# Side-chain replacements in a minibinder against a Thoeris anti-defense 2-like protein

The surface covered by the binder was a stretch of strands rich in aromatic and other nonpolar side chains, adjoined by loops and a short helical segment. It belonged to a bacterial Thoeris anti-defense 2-like domain-containing protein, of which the sequence below may be a single domain.

Target sequence: MKEYIGVKLIKAEPMNLIDAEEKLQKKIKPGNEPGYLVVYQDGYMSWSPKEQFKEAYRETDGMTFGFAIEAAKQGFKIARAGWNGKGMFVVLMDALKLPAHSSQEPGAKVNDRTAKYIGEDTPLESQPYFAMWTAQGKWQPGWLASQADMLAEDWRIVS

Starting binder sequence: GDEEEEQEAQARRQFDIYAKEAEEAARSDDPKAPQELLNALMMLQMSAVLMGDSLSERFEEVKERVLSQ

Modelled complex:
């Protein structure tokens, strides 16, 4: 079997098995035990035993750096709870790519004045990048995670 | 809340600054102007992501003015 590691955004609430069976209107297994009602992004609902749930998921207010990066790739804003700045967050920005002056595709492209210096066949572009909205209310393109950031477990998704 | 309103106001002010810088760089006959244009457009892109439909629309309008069609 191949090994997989996954990241999935869900909603959940603590719910024992019997209560979950009543809510889902189905039998899952005999007995009763603690767990979580899990609601997936498409609205599908399931139930997970407590220890399996805790192994698979963390609250979005207490993520590791790896989970935070995966959330950012999905378009979420991420932040450290330990940041004391007002409304600070990091986002992953798509590459900015503006067609070269020579482009035959419809739409706006590099003008002739810019093409004079970068060339007719050169688009104006960036790589994908992380950007931070700083405590001073300014964008910082090219945010670099510190060792403390990478090892932190207080990452959260912010609105 | 008041914090969100201030964040939006700051983003809007920065958008106006970088829109002007993008337009100036696009008109400039200077070897540094293409990099200045790219930097300004990136700053606008980030601001537009923060803000609602009106800033996103303004970003497209700035791009139209600084690029040829």
């Amino acid at each position: 079997m191949k090994e997989y590691i996954g990241v999935k955004l869900i909603k959940a609430e603590p719910m024992n098995l019997i209560d979950a069976e009543e809510k889902l209107q189905k039998k899952i297994k005999p007995g009763n035990e603690p767990g979580y009602l899990v609601v997936y992004q498409d609205g599908y609902m399931s139930w997970s035993p407590k220890e399996q749930f805790k192994e698979a998921y963390r609250e979005t207010d207490g993520m590791t750096f790896g989970f935070a990066i995966e959330a950012a790739k999905q378009g979420f804003k991420i932040a450290r709870a330990g940041w004391n700045g007002k409304g600070m967050f990091v986002v992953l920005m798509d590459a900015l790519k503006l067609p070269a002056h020579s482009s035959q595709e419809p739409g706006a492209k590099v003008n002739d004045r810019t093409a004079k210096y970068i060339g007719e066949d050169t688009p104006l572009e960036s790589q994908p990048y992380f950007a931070m909205w700083t405590a001073q209310g300014k964008w910082q393109p090219g945010w670099l995670a510190s060792q403390a950031d990478m090892l932190a477990e207080d990452w959260r998704i912010v609105s | 809340g008041d914090e969100e309103e201030e964040q939006e106001a700051q983003a809007r002010r920065q958008f106006d600054i970088y829109a002007k810088e993008a337009e100036e760089a696009a008109r400039s006959d200077d070897p540094k102007a293409p990099q200045e244009l790219l930097n300004a457009l990136m700053m606008l892109q980030m601001s537009a992501v923060l803000m609602g439909d009106s800033l996103s629309e303004r970003f497209e309008e700035v791009k139209e003015r600084v690029l040829s069609q």

The binder had 69 residues and three helices. Its second helix ran from target T114, Y117 and I118, past target L96 and L124, to a strand surface that included M93, Y129 and W139. The first helix lay beside target W133, and the binder's tail reached the target loop around K109.

All structures were modelled, and whether binding rose or fell was a computed prediction that no measurement confirmed. Each mutant was built from the current lead, the best design up to that point, and compared with it. Replacements always refer to the binder.

## K63E

The K63E mutant scored below the starting design. Binder K63, in the third helix, had no persistent contact with the target, and the mutant could not be placed reliably, so contacts offered no explanation. Reversing a charge can disturb a binder's own helices or its long-range attraction to a partner, but neither effect was established here. K63 was retained.

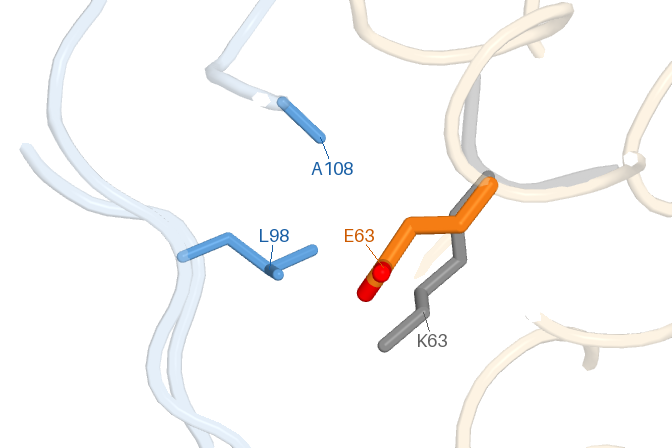
The K63E replacement near target L98 and A108, with the old side chain in gray, the new one in orange and target residues in blue. Dashes in these pictures mark polar contacts in a single prediction; some don't hold up in repeat predictions, and the text doesn't count them.

## Q45D

Predicted binding was stronger with Q45D, which became the current lead. In the second helix, binder Q45 had rested against target M93 and formed hydrogen bonds with target Y129 and the backbone of target D94. The shorter aspartate kept only the M93 contact. Elsewhere, binder S68 gained a hydrogen bond to the backbone of target V110, while binder D29 ceased to lean on target Y117.

The local contacts did not account for the improvement, since hydrogen bonds were lost. One possibility was that a shorter side chain let the helix settle more comfortably against the target.

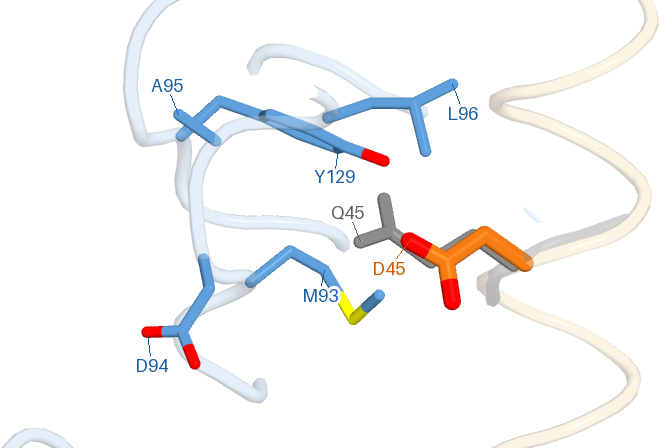
The Q45D replacement with target M93, D94, A95, L96 and Y129.

## Q7V/N39Y

The double mutant Q7V/N39Y scored above the current lead and took its place. In the first helix, valine preserved the contact that binder Q7 had made with target W133. In the second, binder N39 had lacked a stable partner, whereas Y39 lay against target P141.

Aromatic rings stack well on proline, and valine offers a nonpolar surface to tryptophan, so either replacement could have contributed. Both were carried forward without their effects being separated.

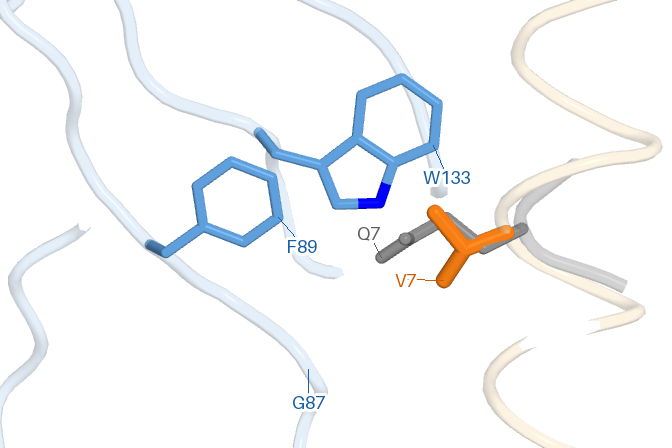
The Q7V replacement with target G87, F89 and W133.

## Y39D

Y39D was expected to reduce affinity sharply. Aspartate gave up the contact between binder Y39 and target P141 and found no lasting substitute. More distant hydrogen bonds also disappeared, from binder A26 to target N111 and from binder S68 to target K109.

A small, charged side chain is a poor cover for a proline ring, and the result suggested that the tyrosine was useful. It did not settle the source of the earlier gain, because aspartate could have carried a penalty of its own. Y39 stayed.

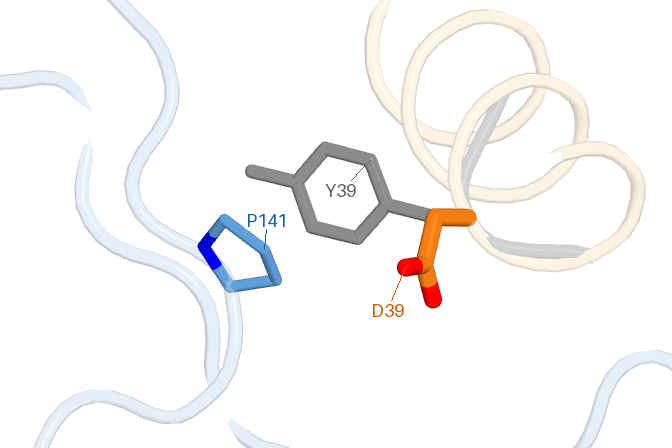
The Y39D replacement beside target P141.

## Q14V

Q14V left predicted binding essentially unchanged. Binder Q14, in the first helix, had hydrogen-bonded to the backbone of target G137 and W139 and rested on target K138. Valine only grazed target W133, G137 and W139, but binder Q10 took up a hydrogen bond to the G137 backbone.

The neighbouring glutamine may have compensated, or these bonds may have been worth little over bonds to water. The current lead kept Q14.

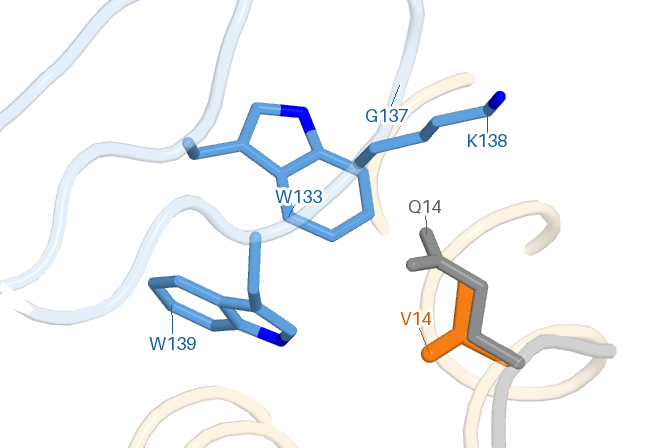
The Q14V replacement with target W133, G137, K138 and W139.

## M46V

M46V was expected to hurt binding. From the second helix, binder M46 had spread across target M93, Y129, A131, W139 and P141. Valine still met M93, A131 and W139 but no longer reached Y129 or P141, and a new hydrogen bond from the backbone of binder M42 to target Y129 did not make up the difference.

The long, flexible methionine probably filled this broad nonpolar patch better than a short, branched side chain, which is also less favorable in a helix. M46 was kept.

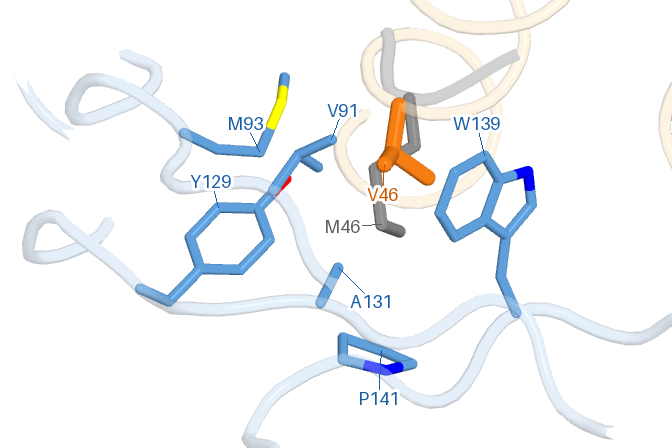
The M46V replacement with target V91, M93, Y129, A131, W139 and P141.

## D29E

The D29E mutant scored far below the current lead. Binder D29, in the loop between the first two helices, had formed a salt bridge with target K116 and a hydrogen bond with target Y117. Glutamate paired with target R113 instead and bonded to Y117 through its backbone. Binder L41 gained contact with target L98, but binder S68 lost its interactions with target K109, V110 and N111.

Conserving the charge was therefore not enough. The extra methylene group may have shifted the binder enough to loosen its tail, and the replacement was discarded.

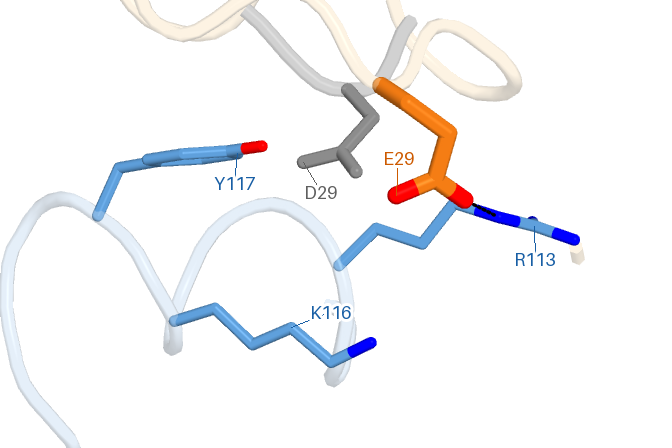
The D29E replacement with target R113, K116 and Y117.

## D45G

Predicted binding was much weaker with D45G. Glycine kept only a trace of the contact between binder D45 and target M93. Binder D29 also switched its salt bridge from target K116 to R113, and binder L38 traded target E125 for L96.

Removing the side chain probably left M93 poorly covered, and glycine's flexibility may have destabilized the main binding helix. Any benefit of shortening this residue evidently had a limit, and D45 remained.

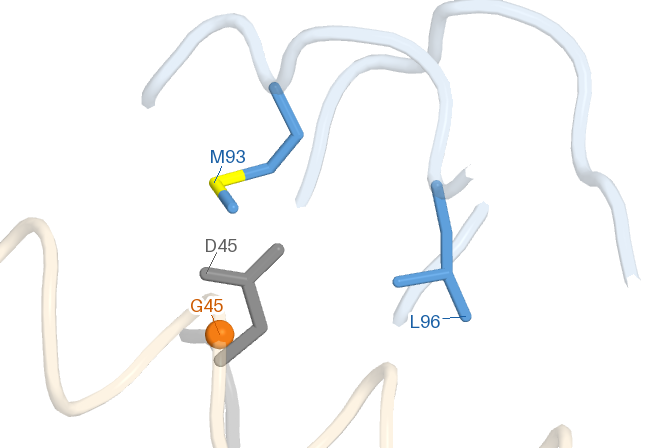
The D45G replacement with target M93 and L96.

## L50F

L50F was expected to enhance affinity and was adopted into the current lead. Late in the second helix, binder L50 had contacted target F89 and W139. Phenylalanine kept W139 and extended to target K77, V91 and M93. Although it left F89, the adjacent binder M51 now settled against target F89, W133 and W139.

The strand surface apparently had room for a larger, flat hydrophobic group. Recruitment of M51 may have added to the gain, as the two residues together covered more of it.

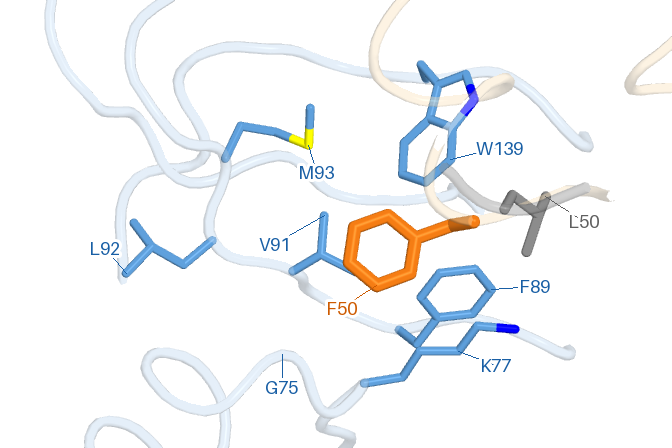
The L50F replacement with target G75, K77, F89, V91, L92, M93 and W139.

## L38H

The L38H mutant scored below the current lead. Binder L38, in the second helix, had rested on target L124 and E125. Histidine kept both, added target L96 and S126, and hydrogen-bonded to the L96 backbone. Elsewhere, binder Q10 engaged target G137 and binder D29 paired with target R113, while binder Q14 and A26 lost their hydrogen bonds to the target.

Wider local contact thus brought no benefit. Burying a polar ring between target leucines may have cost more than the new hydrogen bond returned, and L38 was retained.

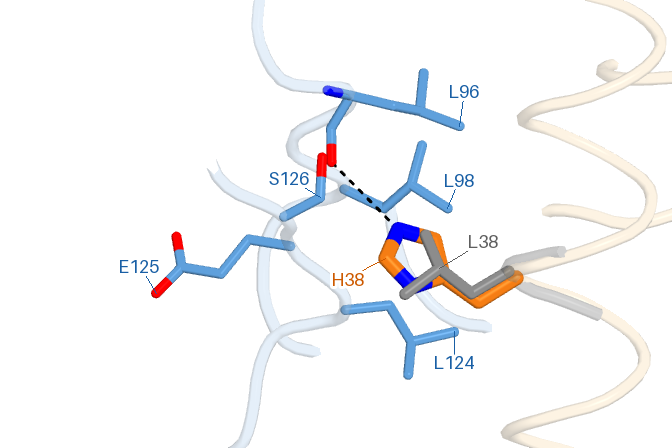
The L38H replacement with target L96, L98, L124, E125 and S126.

## D29N

D29N scored about level with the current lead. Asparagine gave up the salt bridge to target K116, hydrogen-bonded to target R113 and bonded to target Y117 through its backbone. Binder Q14 lost its bond to target G137, and binder V49 its contact with target M93.

The salt bridge therefore appeared dispensable. Asparagine chose the same partners as glutamate had, yet fared far better, suggesting that side-chain length mattered more than charge in this loop. With no advantage gained, D29 stayed.

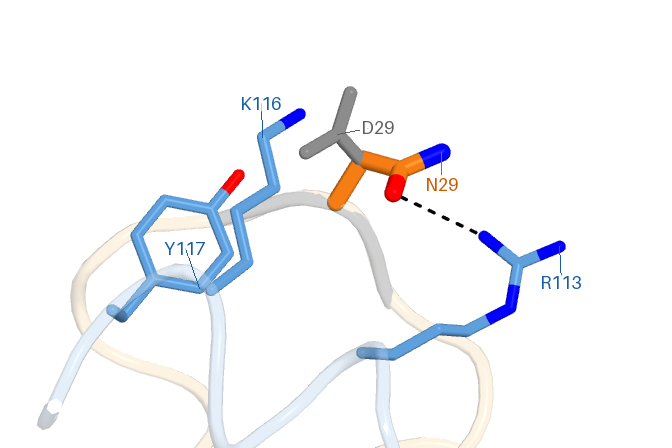
The D29N replacement with target R113, K116 and Y117.

## A26E/P34D

Together, A26E and P34D were expected to hurt binding severely. At position 26, in the first helix, the binder's backbone hydrogen bond moved from target N111 to R113, which also engaged the backbone of binder A25 and S28. Binder P34, early in the second helix, had nestled against target T114, Y117 and I118, and aspartate lost I118. Binder D29 and P31 let go of Y117, and the salt bridge to target K116 broke.

A carboxylate is a poor substitute for a rigid, nonpolar ring on such a surface, but A26E could also have driven the rearrangement. Neither replacement was kept.

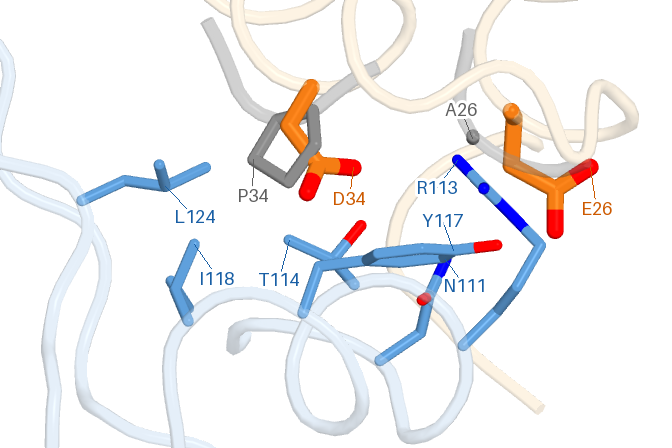
The A26E and P34D replacements with target N111, R113, T114, Y117, I118 and L124.

## L38E

With L38E, predicted binding was far weaker. Where binder L38 had sat against target L124 and E125, glutamate made only glancing contact with these residues and target L96. Binder M42 also lost target S126.

The replacement put a negative charge beside target leucines and the acidic E125, probably combining poor burial with repulsion. As with histidine, a polar group seemed unsuited to the site, and the current lead was unchanged.

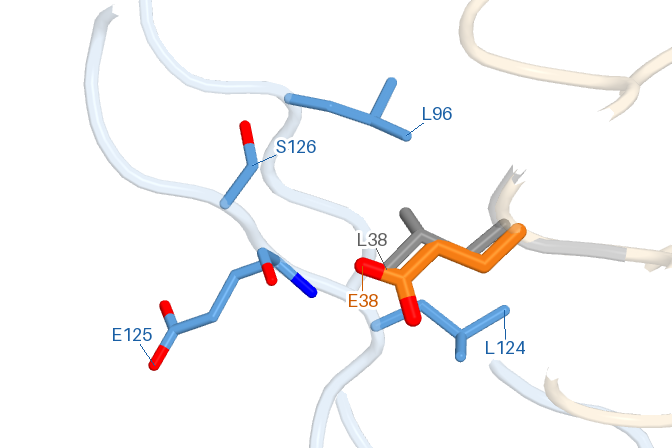
The L38E replacement with target L96, L124, E125 and S126.

## L38M/S68Q

L38M/S68Q made no appreciable difference to predicted binding. Methionine kept the leucine's contacts with target L124 and E125 and added target L96 and S126. In the binder's tail, Q68 preserved the backbone-to-backbone hydrogen bond with target K109 and the contact with N111. It also leaned on K109, but lacked the serine's bond to target V110. Binder V49 lost target M93.

The outcome fitted a preference for nonpolar residues at position 38, although opposing effects of the two replacements could not be excluded. The pair was not carried forward.

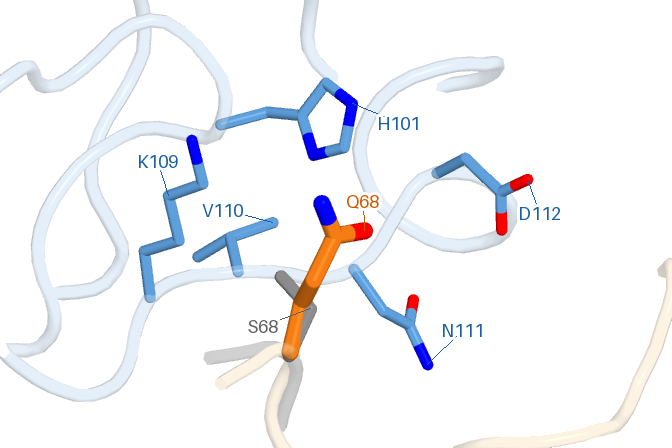
The S68Q replacement with target H101, K109, V110, N111 and D112.

## D45N

The D45N mutant scored about the same as the current lead. Asparagine rested on target M93 as aspartate had, although contacts lapsed between binder Q14 and target G137, binder M46 and target A131, and binder V49 and target M93.

A negative charge thus seemed unnecessary at position 45. Taken with the glutamine and glycine results, this pointed to a preference for a short side chain that still reached M93. D45 was left in place.

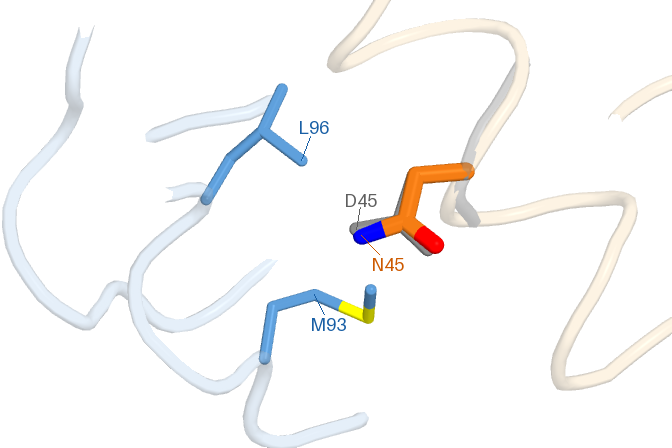
The D45N replacement with target M93 and L96.

## Q14L

Q14L was expected neither to help nor to hurt. Leucine gave up the hydrogen bonds from binder Q14 to the backbone of target G137 and W139 and lay against target W133 and K138. Binder Q10 again moved in to bond with G137.

As with valine, the position tolerated a nonpolar residue, possibly because Q10 could supply the polar contact. Q14 was retained.

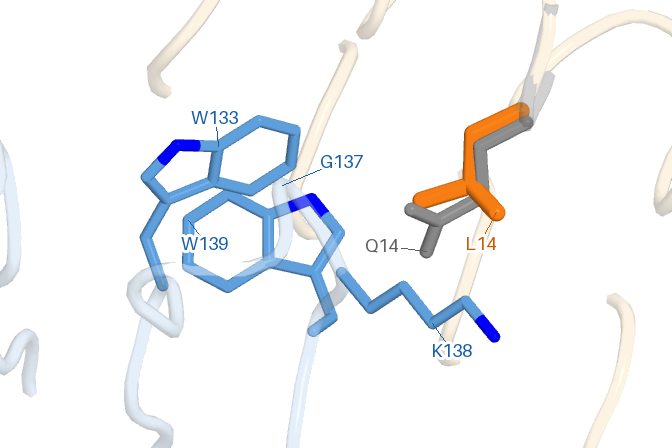
The Q14L replacement with target W133, G137, K138 and W139.

## D29F/P34D

The D29F/P34D mutant scored far below the current lead. It yielded no dependable bound arrangement, so new contacts could not be assigned. The replacements removed the side chain of binder D29, which had bonded to target K116 and Y117, and the ring of binder P34, which had met target T114, Y117 and I118.

Both mutants containing P34D fared very poorly, which cast suspicion on it, but it was never tested alone. A bulky phenylalanine could also have been damaging where even glutamate was disfavored. The mutant was discarded.

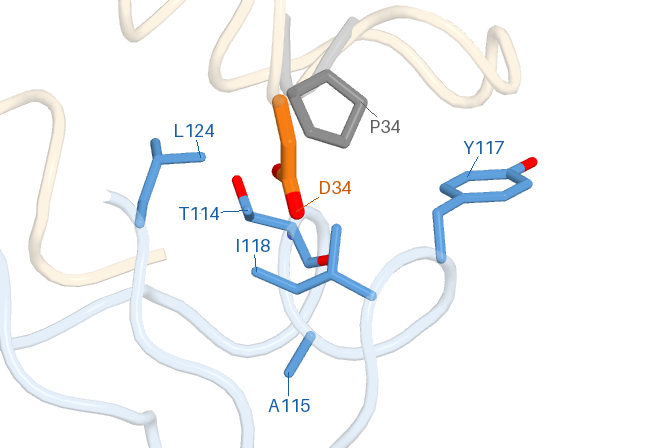
The P34D replacement, laid onto the earlier design's pose, with target T114, A115, Y117, I118 and L124.

## The resulting design and the target's preferences

The best design overall was Q7V/N39Y/Q45D/L50F. It scored far above the starting binder, and its interface was modelled with confidence.

Final binder sequence: GDEEEEVEAQARRQFDIYAKEAEEAARSDDPKAPQELLYALMMLDMSAVFMGDSLSERFEEVKERVLSQ

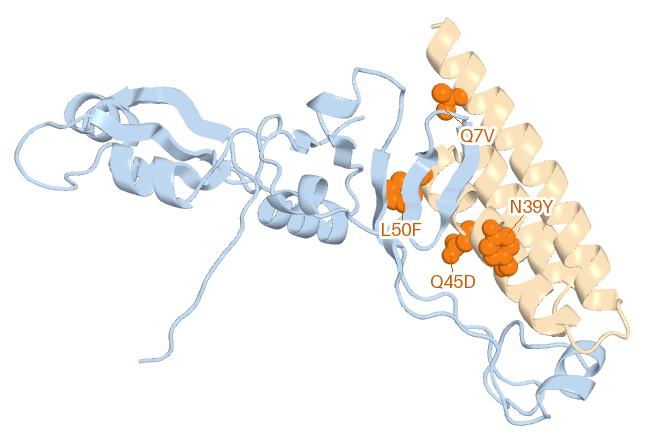
The whole final complex, with the target in pale blue, the binder in pale orange and the side chains that differ from the start as orange spheres.

The predictions favored nonpolar coverage of the target by the binder's second helix. This meant a long, flexible methionine at position 46 across target M93, Y129 and W139, and an aromatic ring at 50 beside target V91 and W139, with binder M51 next to it. They also favored tyrosine over aspartate at 39, against target P141, and leucine or possibly methionine at 38, against target L124.

At binder positions 29 and 45, size appeared to count for more than charge, with aspartate and asparagine scoring alike. Position 14 accepted glutamine, valine or leucine. Binder V7 against target W133, P34 against the target's helical segment and the tail along target K109 to N111 completed the interface, although their individual contributions were not isolated.

The predictions disfavored histidine or glutamate at binder position 38, aspartate at 39, glycine at 45, valine at 46, glutamate at 29 or 63, and both combinations that put aspartate at 34. Overall, they favored well-fitted nonpolar surface and suitable side-chain length over additional hydrogen bonds or charges.